# Mutations in a minibinder against a crAss001_48 related protein

The target is a crAss001_48 related protein from Jeotgalibaca porci.

Target sequence: MQLNETIKLMNSDDYQDRFKAEYKQLSIRLQGLERMLYMYEMDKLSFEPKCSQELLASQALSMRTYQAILEERARIENIQLYQVG

Starting binder: GEEARRRRERDERRRERAERRARRSYNYLKRRLAKLEAREDVDDREARSLAISGDNIRLLYELTRDVLASLPELDREIQELIAEVEAYLARRAQ

Folding the sequences together gives this model.
């Protein structure tokens, strides 16, 4: 997993490293939230979240929008992002 | 050559990612709107949350337009959903 690598990149004195770290952290968190929402819809979640499914889905939409913005900024700034599955 | 092939592969993956984001966002927001339309007890907090989601999908749509140009059915569906959210909020505000 690459979360440990995001910590080192966040502390880099290189702007592009910090940008890549921001994008990777967001993508990892979004992937986890998307997986949880999928399991929730399939009635396979092993716990009951205190936040409603609708609130969590709204968070995911916000995170997707943020991710899309970072990808567009990276394109404009010519930053090569990590691949996201 | 090799660089051109790698560039095409990166562009394809970017487009696939953008399409997935748009479809997921459409599916969740469409279902959420349907649930709110079916209820009589929607409070101002829930309506404000829907308005924020509407703003988000509108921006996501604009950022995804190059991909949606090749997916006319999805393009149309997202535009309709944006309009439906706006219409719902306008009716509620009256």
């Amino acid at each position: 997993m690459q979360l440990n690598e995001t910590i080192k990149l966040m502390n880099s004195d290189d702007y592009q490293d910090r940008f890549k770290a921001e994008y990777k952290q967001l993508s990892i968190r979004l992937q986890g939230l998307e997986r949880m929402l999928y399991m929730y819809e399939m009635d396979k979640l092993s716990f009951e979240p205190k936040c409603s499914q609708e609130l969590l889905a709204s968070q995911a939409l916000s995170m997707r929008t943020y991710q899309a913005i970072l990808e567009e900024r990276a394109r404009i700034e010519n930053i090569q992002l990590y691949q996201v599955g | 050559g090799e660089e051109a092939r790698r560039r095409r592969e990166r562009d394809e993956r970017r487009r696939e990612r953008a399409e997935r984001r748009a479809r997921r966002s459409y599916n969740y927001l469409k279902r959420r709107l349907a649930k709110l339309e079916a209820r009589e007890d929607v409070d101002d907090r829930e309506a404000r949350s829907l308005a924020i989601s509407g703003d988000n999908i509108r921006l996501l749509y604009e950022l995804t337009r190059d991909v949606l140009a090749s997916l006319p059915e999805l393009d149309r569906e997202i535009q309709e959903l944006i309009a439906e959210v706006e219409a719902y909020l306008a009716r509620r505000a009256q």

All structures and outcomes here are computed from models of the binding interface, not measured.

## Step 1: Alanine in place of Arg10, phenylalanine in place of Ile57

In the starting binder, Arg10 grazes target Gln80, and Ile57 rests against target Leu61. With both mutations, predicted affinity is higher, and this variant becomes the running best. Neither new residue holds a steady contact, but binder Tyr28 gains contacts with target Ser58 and Leu61, so the benefit may be indirect.

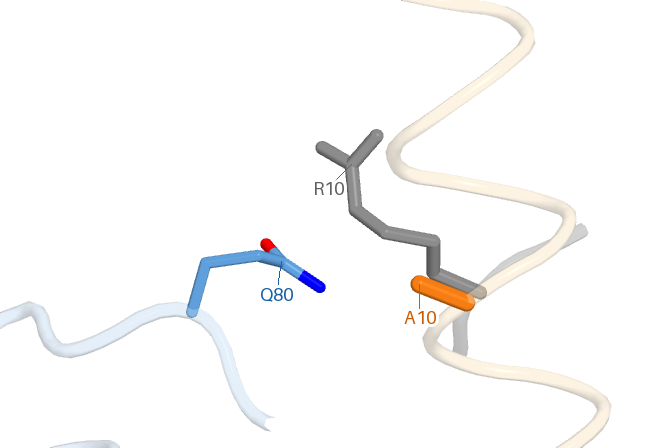
Alanine in place of Arg10 near target Gln80, with the old side chain gray, the new one orange and target residues blue. Dashes in these pictures mark polar contacts in a single prediction; the text counts only contacts that most of the models share.

## Step 2: Phenylalanine in place of Leu59

Leu59, on the binder's second helix, lies against target Thr65 and Ile69. Phenylalanine lowers predicted affinity, so leucine stays. The variant cannot be placed reliably on the target, perhaps because the ring is too bulky.

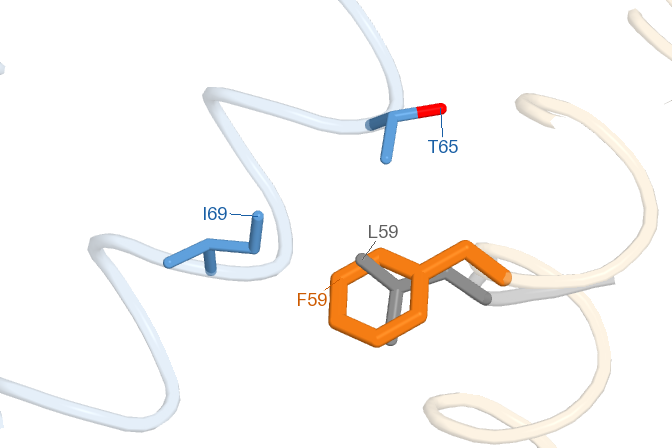
Phenylalanine in place of Leu59, with target Thr65 and Ile69.

## Step 3: Glutamate in place of Arg24, isoleucine in place of Leu74

Binder Arg24, on the first helix, forms a salt bridge with target Glu34; Leu74, on the third, has no lasting contact. Predicted affinity is much lower, and both mutations are dropped. The binding geometry is uncertain. Repulsion from target Glu34 is plausible, although the mutations are not tested separately.

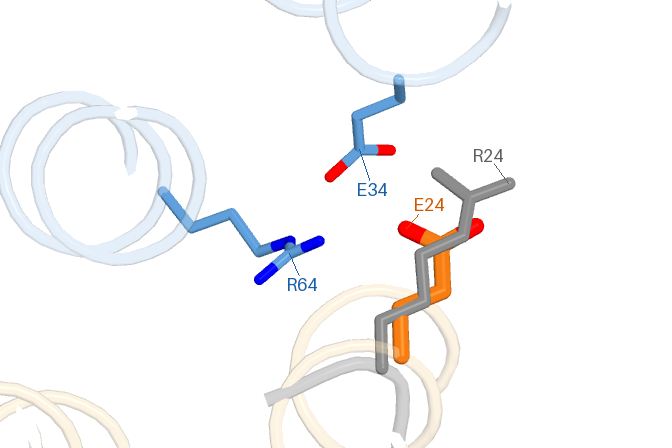
Glutamate in place of Arg24, with target Glu34 and Arg64.

## Step 4: Glutamine in place of Arg17, leucine in place of Arg21

Both first-helix arginines form salt bridges with target Glu71. Arg17 also reaches target Tyr23 and Gln83, and Arg21 meets target Arg64, Gln67 and Ala68. The pair gives lower predicted affinity and is discarded. Gln17 has no stable partner, and Leu21 retains only target Arg64. Losing positive charge beside Glu71 probably contributes.

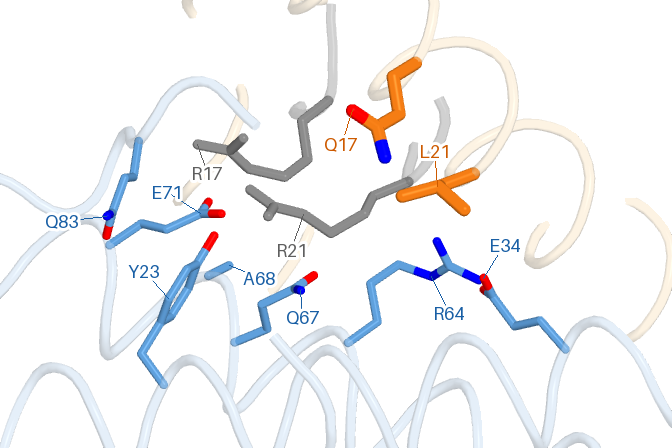
Glutamine in place of Arg17 and leucine in place of Arg21, near target Arg64, Gln67 and Glu71.

## Step 5: Tyrosine in place of Arg14

Arg14, on the binder's first helix, has no persistent target contact. Predicted affinity is higher with tyrosine, which joins the running best. Tyr14 packs against target Glu71, suggesting that its ring supplies a surface the flexible arginine did not. Binder Lys35 also gains a salt bridge with target Glu54.

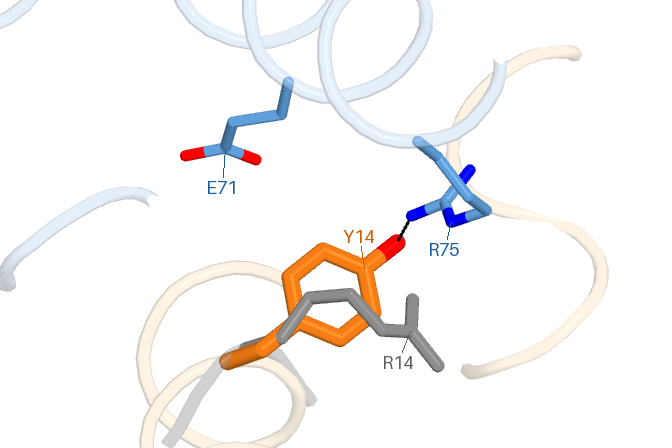
Tyrosine in place of Arg14, with target Glu71 and Arg75.

## Step 6: Phenylalanine in place of Leu60

Second-helix Leu60 lightly brushes target Leu61, Arg64, Thr65 and Ala68. The mutation leaves predicted affinity far lower and is rejected. No dependable binding arrangement emerges; a rigid ring may not fit so close to the target helix.

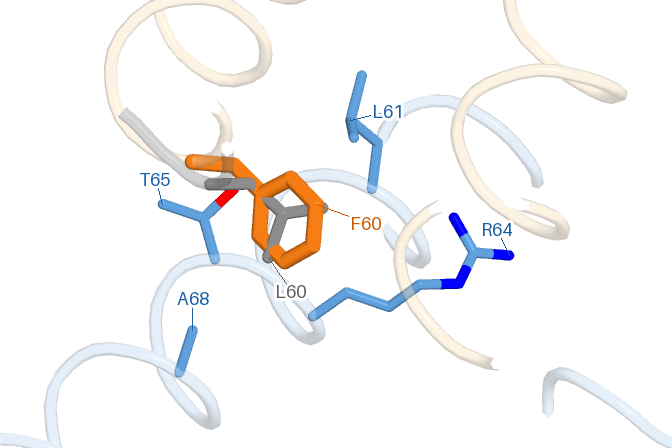
Phenylalanine in place of Leu60, with target Leu61, Arg64, Thr65 and Ala68.

## Step 7: Methionine in place of Arg24

Binder Arg24 pairs with target Glu34. Predicted affinity is essentially unchanged with methionine, and the running best keeps arginine. Met24 lies against target Glu34 and Arg64, so packing can apparently substitute for the salt bridge.

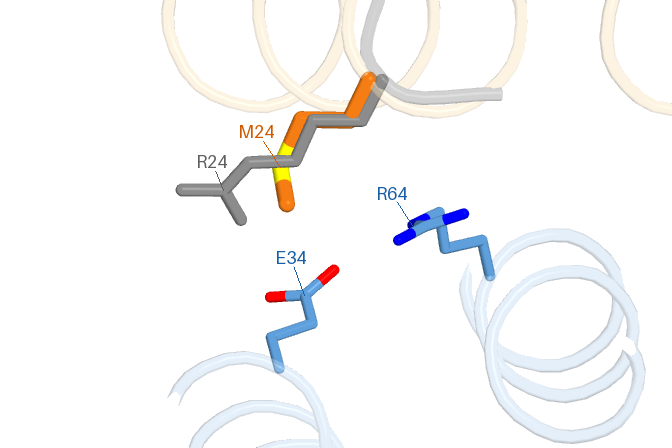
Methionine in place of Arg24, with target Glu34 and Arg64.

## Step 8: Leucine in place of Tyr28

First-helix Tyr28 covers target Ala57, Ser58 and Leu61 and hydrogen-bonds to Ser58. With leucine, predicted affinity is much lower, so tyrosine remains. Leu28 reaches only Ala57, and target Glu54 loses its bridge to binder Lys35 while sitting near binder Glu46. Leucine probably lacks the reach and hydroxyl this site favors.

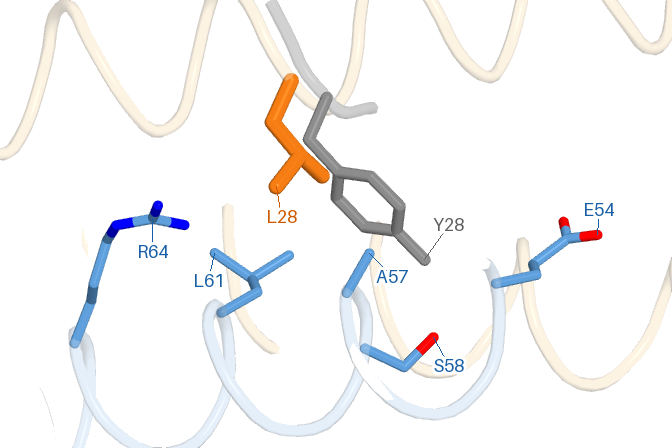
Leucine in place of Tyr28, near target Glu54, Ala57, Ser58 and Leu61.

## Step 9: Asparagine in place of Arg13, glutamate in place of Ser25

On the binder's first helix, Arg13 hydrogen-bonds to target Gln83, and Ser25 skims target Leu61 and Arg64. Predicted affinity is far lower, and neither mutation is kept. The modelled complex is unreliable. Glutamate may crowd the serine's space, but losing Arg13 could also matter.

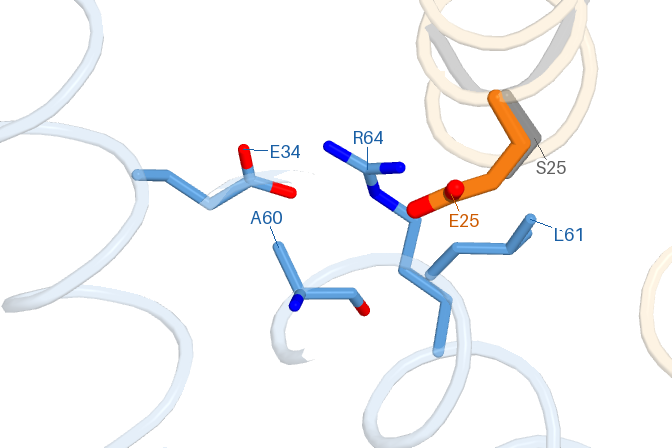
Glutamate in place of Ser25, overlaid on the earlier design's pose, near target Glu34, Ala60, Leu61 and Arg64.

## Step 10: Lysine in place of Arg24

Binder Arg24 still bridges to target Glu34. Lysine leaves predicted affinity about level and is not adopted. Lys24 preserves the salt bridge, as expected of another long, positive side chain, although binder Lys35 loses its bridge to target Glu54.

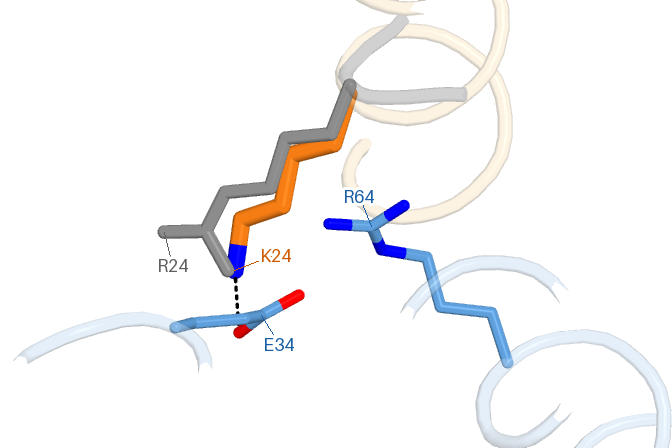
Lysine in place of Arg24, with target Glu34 and Arg64.

## Step 11: Tyrosine in place of Arg13, threonine in place of Asn56

Binder Arg13 contacts target Gln83, while second-helix Asn56 hydrogen-bonds with target Ser62 and Thr65. Together the mutations give higher predicted affinity and are carried forward. Tyr13 hydrogen-bonds to target Tyr23 and leans on target Tyr82, and Thr56 packs against target Leu61 and Thr65. Binder Glu9 and Tyr14 also gain contacts with the target loop at Tyr82 and Leu81. Better packing at either site could explain the gain.

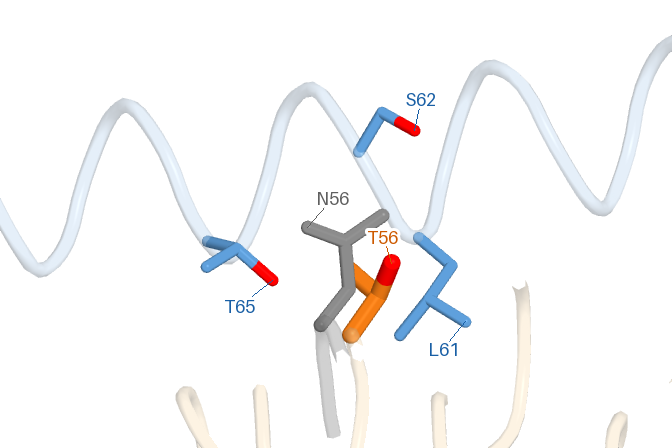
Threonine in place of Asn56, with target Leu61, Ser62 and Thr65.

## Step 12: Asparagine in place of Arg21, methionine in place of Arg24, aspartates in place of Ser53 and Thr64

Binder Arg21 contacts target Arg64, Gln67, Ala68 and Glu71, and Arg24 pairs with target Glu34. On the second helix, Ser53 grazes target Ser58 and Leu61, while Thr64 has no steady partner. Predicted affinity is higher, and all four mutations enter the running best.

Asn21 retains target Arg64 and Gln67, Met24 rests on target Glu34, and Asp53 hydrogen-bonds to target Ser58. Both Asp53 and binder Phe57 pack against target Leu61. These contacts may outweigh the like-charge approach of binder Asp64 to target Glu71, but no single mutation can be credited.

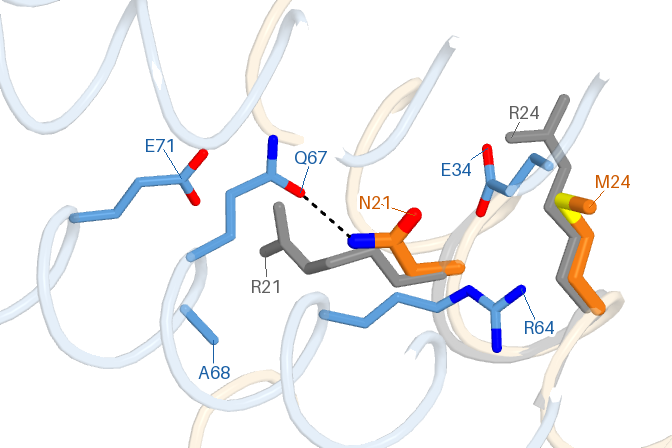
Asparagine in place of Arg21 and methionine in place of Arg24, near target Glu34, Arg64, Gln67 and Glu71.

## Step 13: Glutamine in place of Leu60, threonine in place of Ser70

Binder Leu60 now packs against target Arg64 and Thr65; Ser70, on the same binder helix, makes no lasting contact. Predicted affinity hardly moves, and the running best stands. Gln60 keeps the packing and hydrogen-bonds to Thr65, while Thr70 stays unengaged. A flexible polar chain seems to fit where phenylalanine does not.

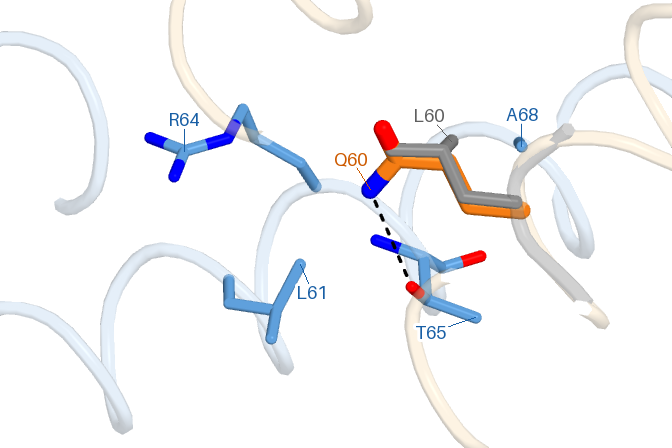
Glutamine in place of Leu60, with target Leu61, Arg64, Thr65 and Ala68.

## Step 14: Lysine in place of Ala10, valine in place of Arg31

On the first helix, binder Ala10 touches target Tyr82, and Arg31 bridges to target Glu41. The variant has similar predicted affinity and is not retained. Lys10 still meets Tyr82, whereas Val31 loses contact, suggesting that the Glu41 bridge contributes little.

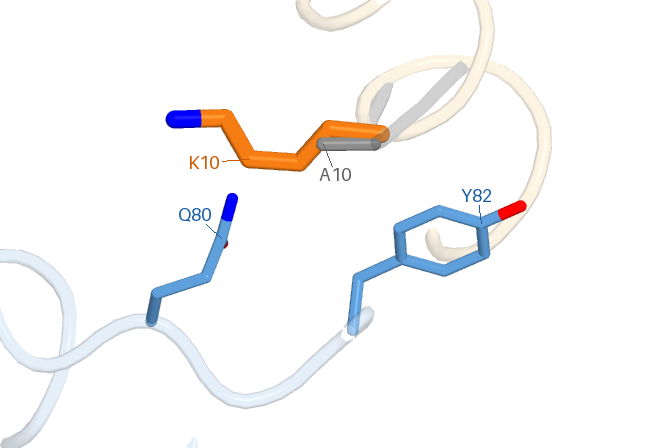
Lysine in place of Ala10, with target Gln80 and Tyr82.

## Step 15: Arginine in place of Tyr14, asparagine in place of Leu59

Binder Tyr14 lies against target Glu71 and hydrogen-bonds to target Gln80 and the Leu81 backbone; Leu59 rests on target Thr65. Predicted affinity is lower, so both mutations are set aside. Arg14 sits near the like-charged target Arg75, and Asn59 scarcely reaches Thr65. Repulsion and lost packing may both contribute.

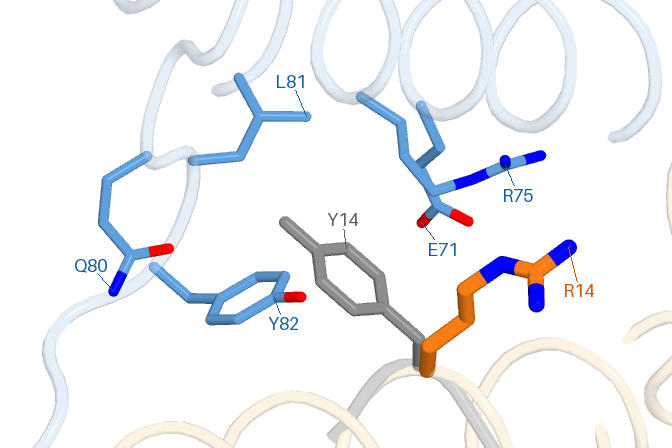
Arginine in place of Tyr14, near target Glu71, Arg75, Gln80 and Leu81.

## Step 16: Arginine in place of Tyr14, glutamate in place of Arg17, glycine in place of Lys35, isoleucine in place of Leu59

Binder Tyr14 contacts target Glu71, Gln80 and Leu81. Arg17 and Lys35 bridge to target Glu71 and Glu54, respectively, and Leu59 meets target Thr65. The combination has much lower predicted affinity and is discarded. Arg14 and Gly35 lack steady contacts, while Ile59 keeps Thr65. Glu17 hydrogen-bonds to target Gln67 but lies near Glu71. That charge reversal, with lost contacts at target Tyr23 and Tyr82, plausibly explains part of the drop.

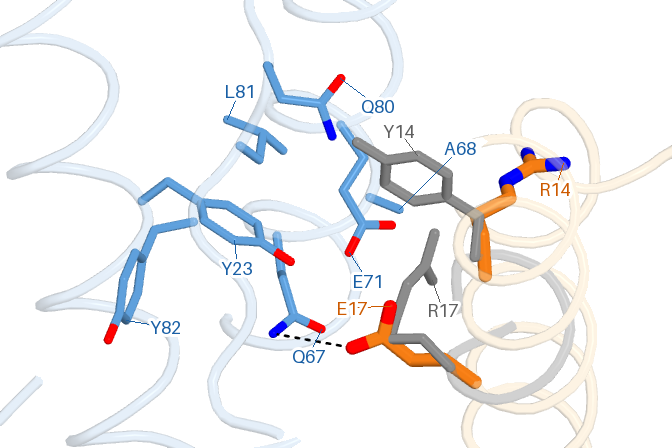
Glutamate in place of Arg17 and arginine in place of Tyr14, near target Tyr23, Gln67, Glu71 and Tyr82.

## The final design

The overall best is the design from step 12, with far higher predicted affinity than the start. It carries Ala10, Tyr13, Tyr14, Asn21, Met24, Asp53, Thr56, Phe57 and Asp64.

Final binder: GEEARRRREADEYYRERAERNARMSYNYLKRRLAKLEAREDVDDREARSLAIDGDTFRLLYELDRDVLASLPELDREIQELIAEVEAYLARRAQ

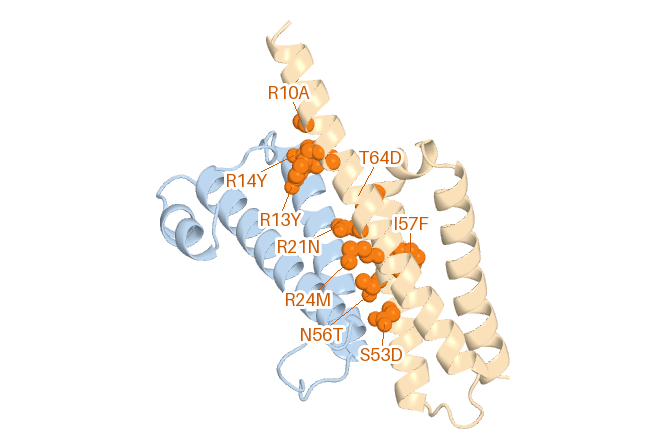
The final complex, with the target pale blue, the binder pale orange and side chains that differ from the start as orange spheres.

## What the target wants from a binder

On the binder's first helix, the predictions most clearly favor tyrosines at position 28, against target Ala57 and Ser58, and position 14, beside target Glu71 and the following loop. Combined mutations also support Tyr13 near target Tyr23 and Tyr82, and a positive Arg17 facing target Glu71. Binder position 24 accepts arginine, lysine or methionine, and the salt bridge at position 31 appears dispensable.

On the second helix, the predictions favor modestly sized side chains along target Ser58, Leu61 and Thr65: leucine at 59, leucine or glutamine at 60 and, tested only in combinations, Asp53 and Thr56.

They disfavor phenylalanine at binder positions 59 and 60 and leucine at 28. With less certainty, because other mutations accompany them, they also disfavor glutamate at 17, 24 or 25.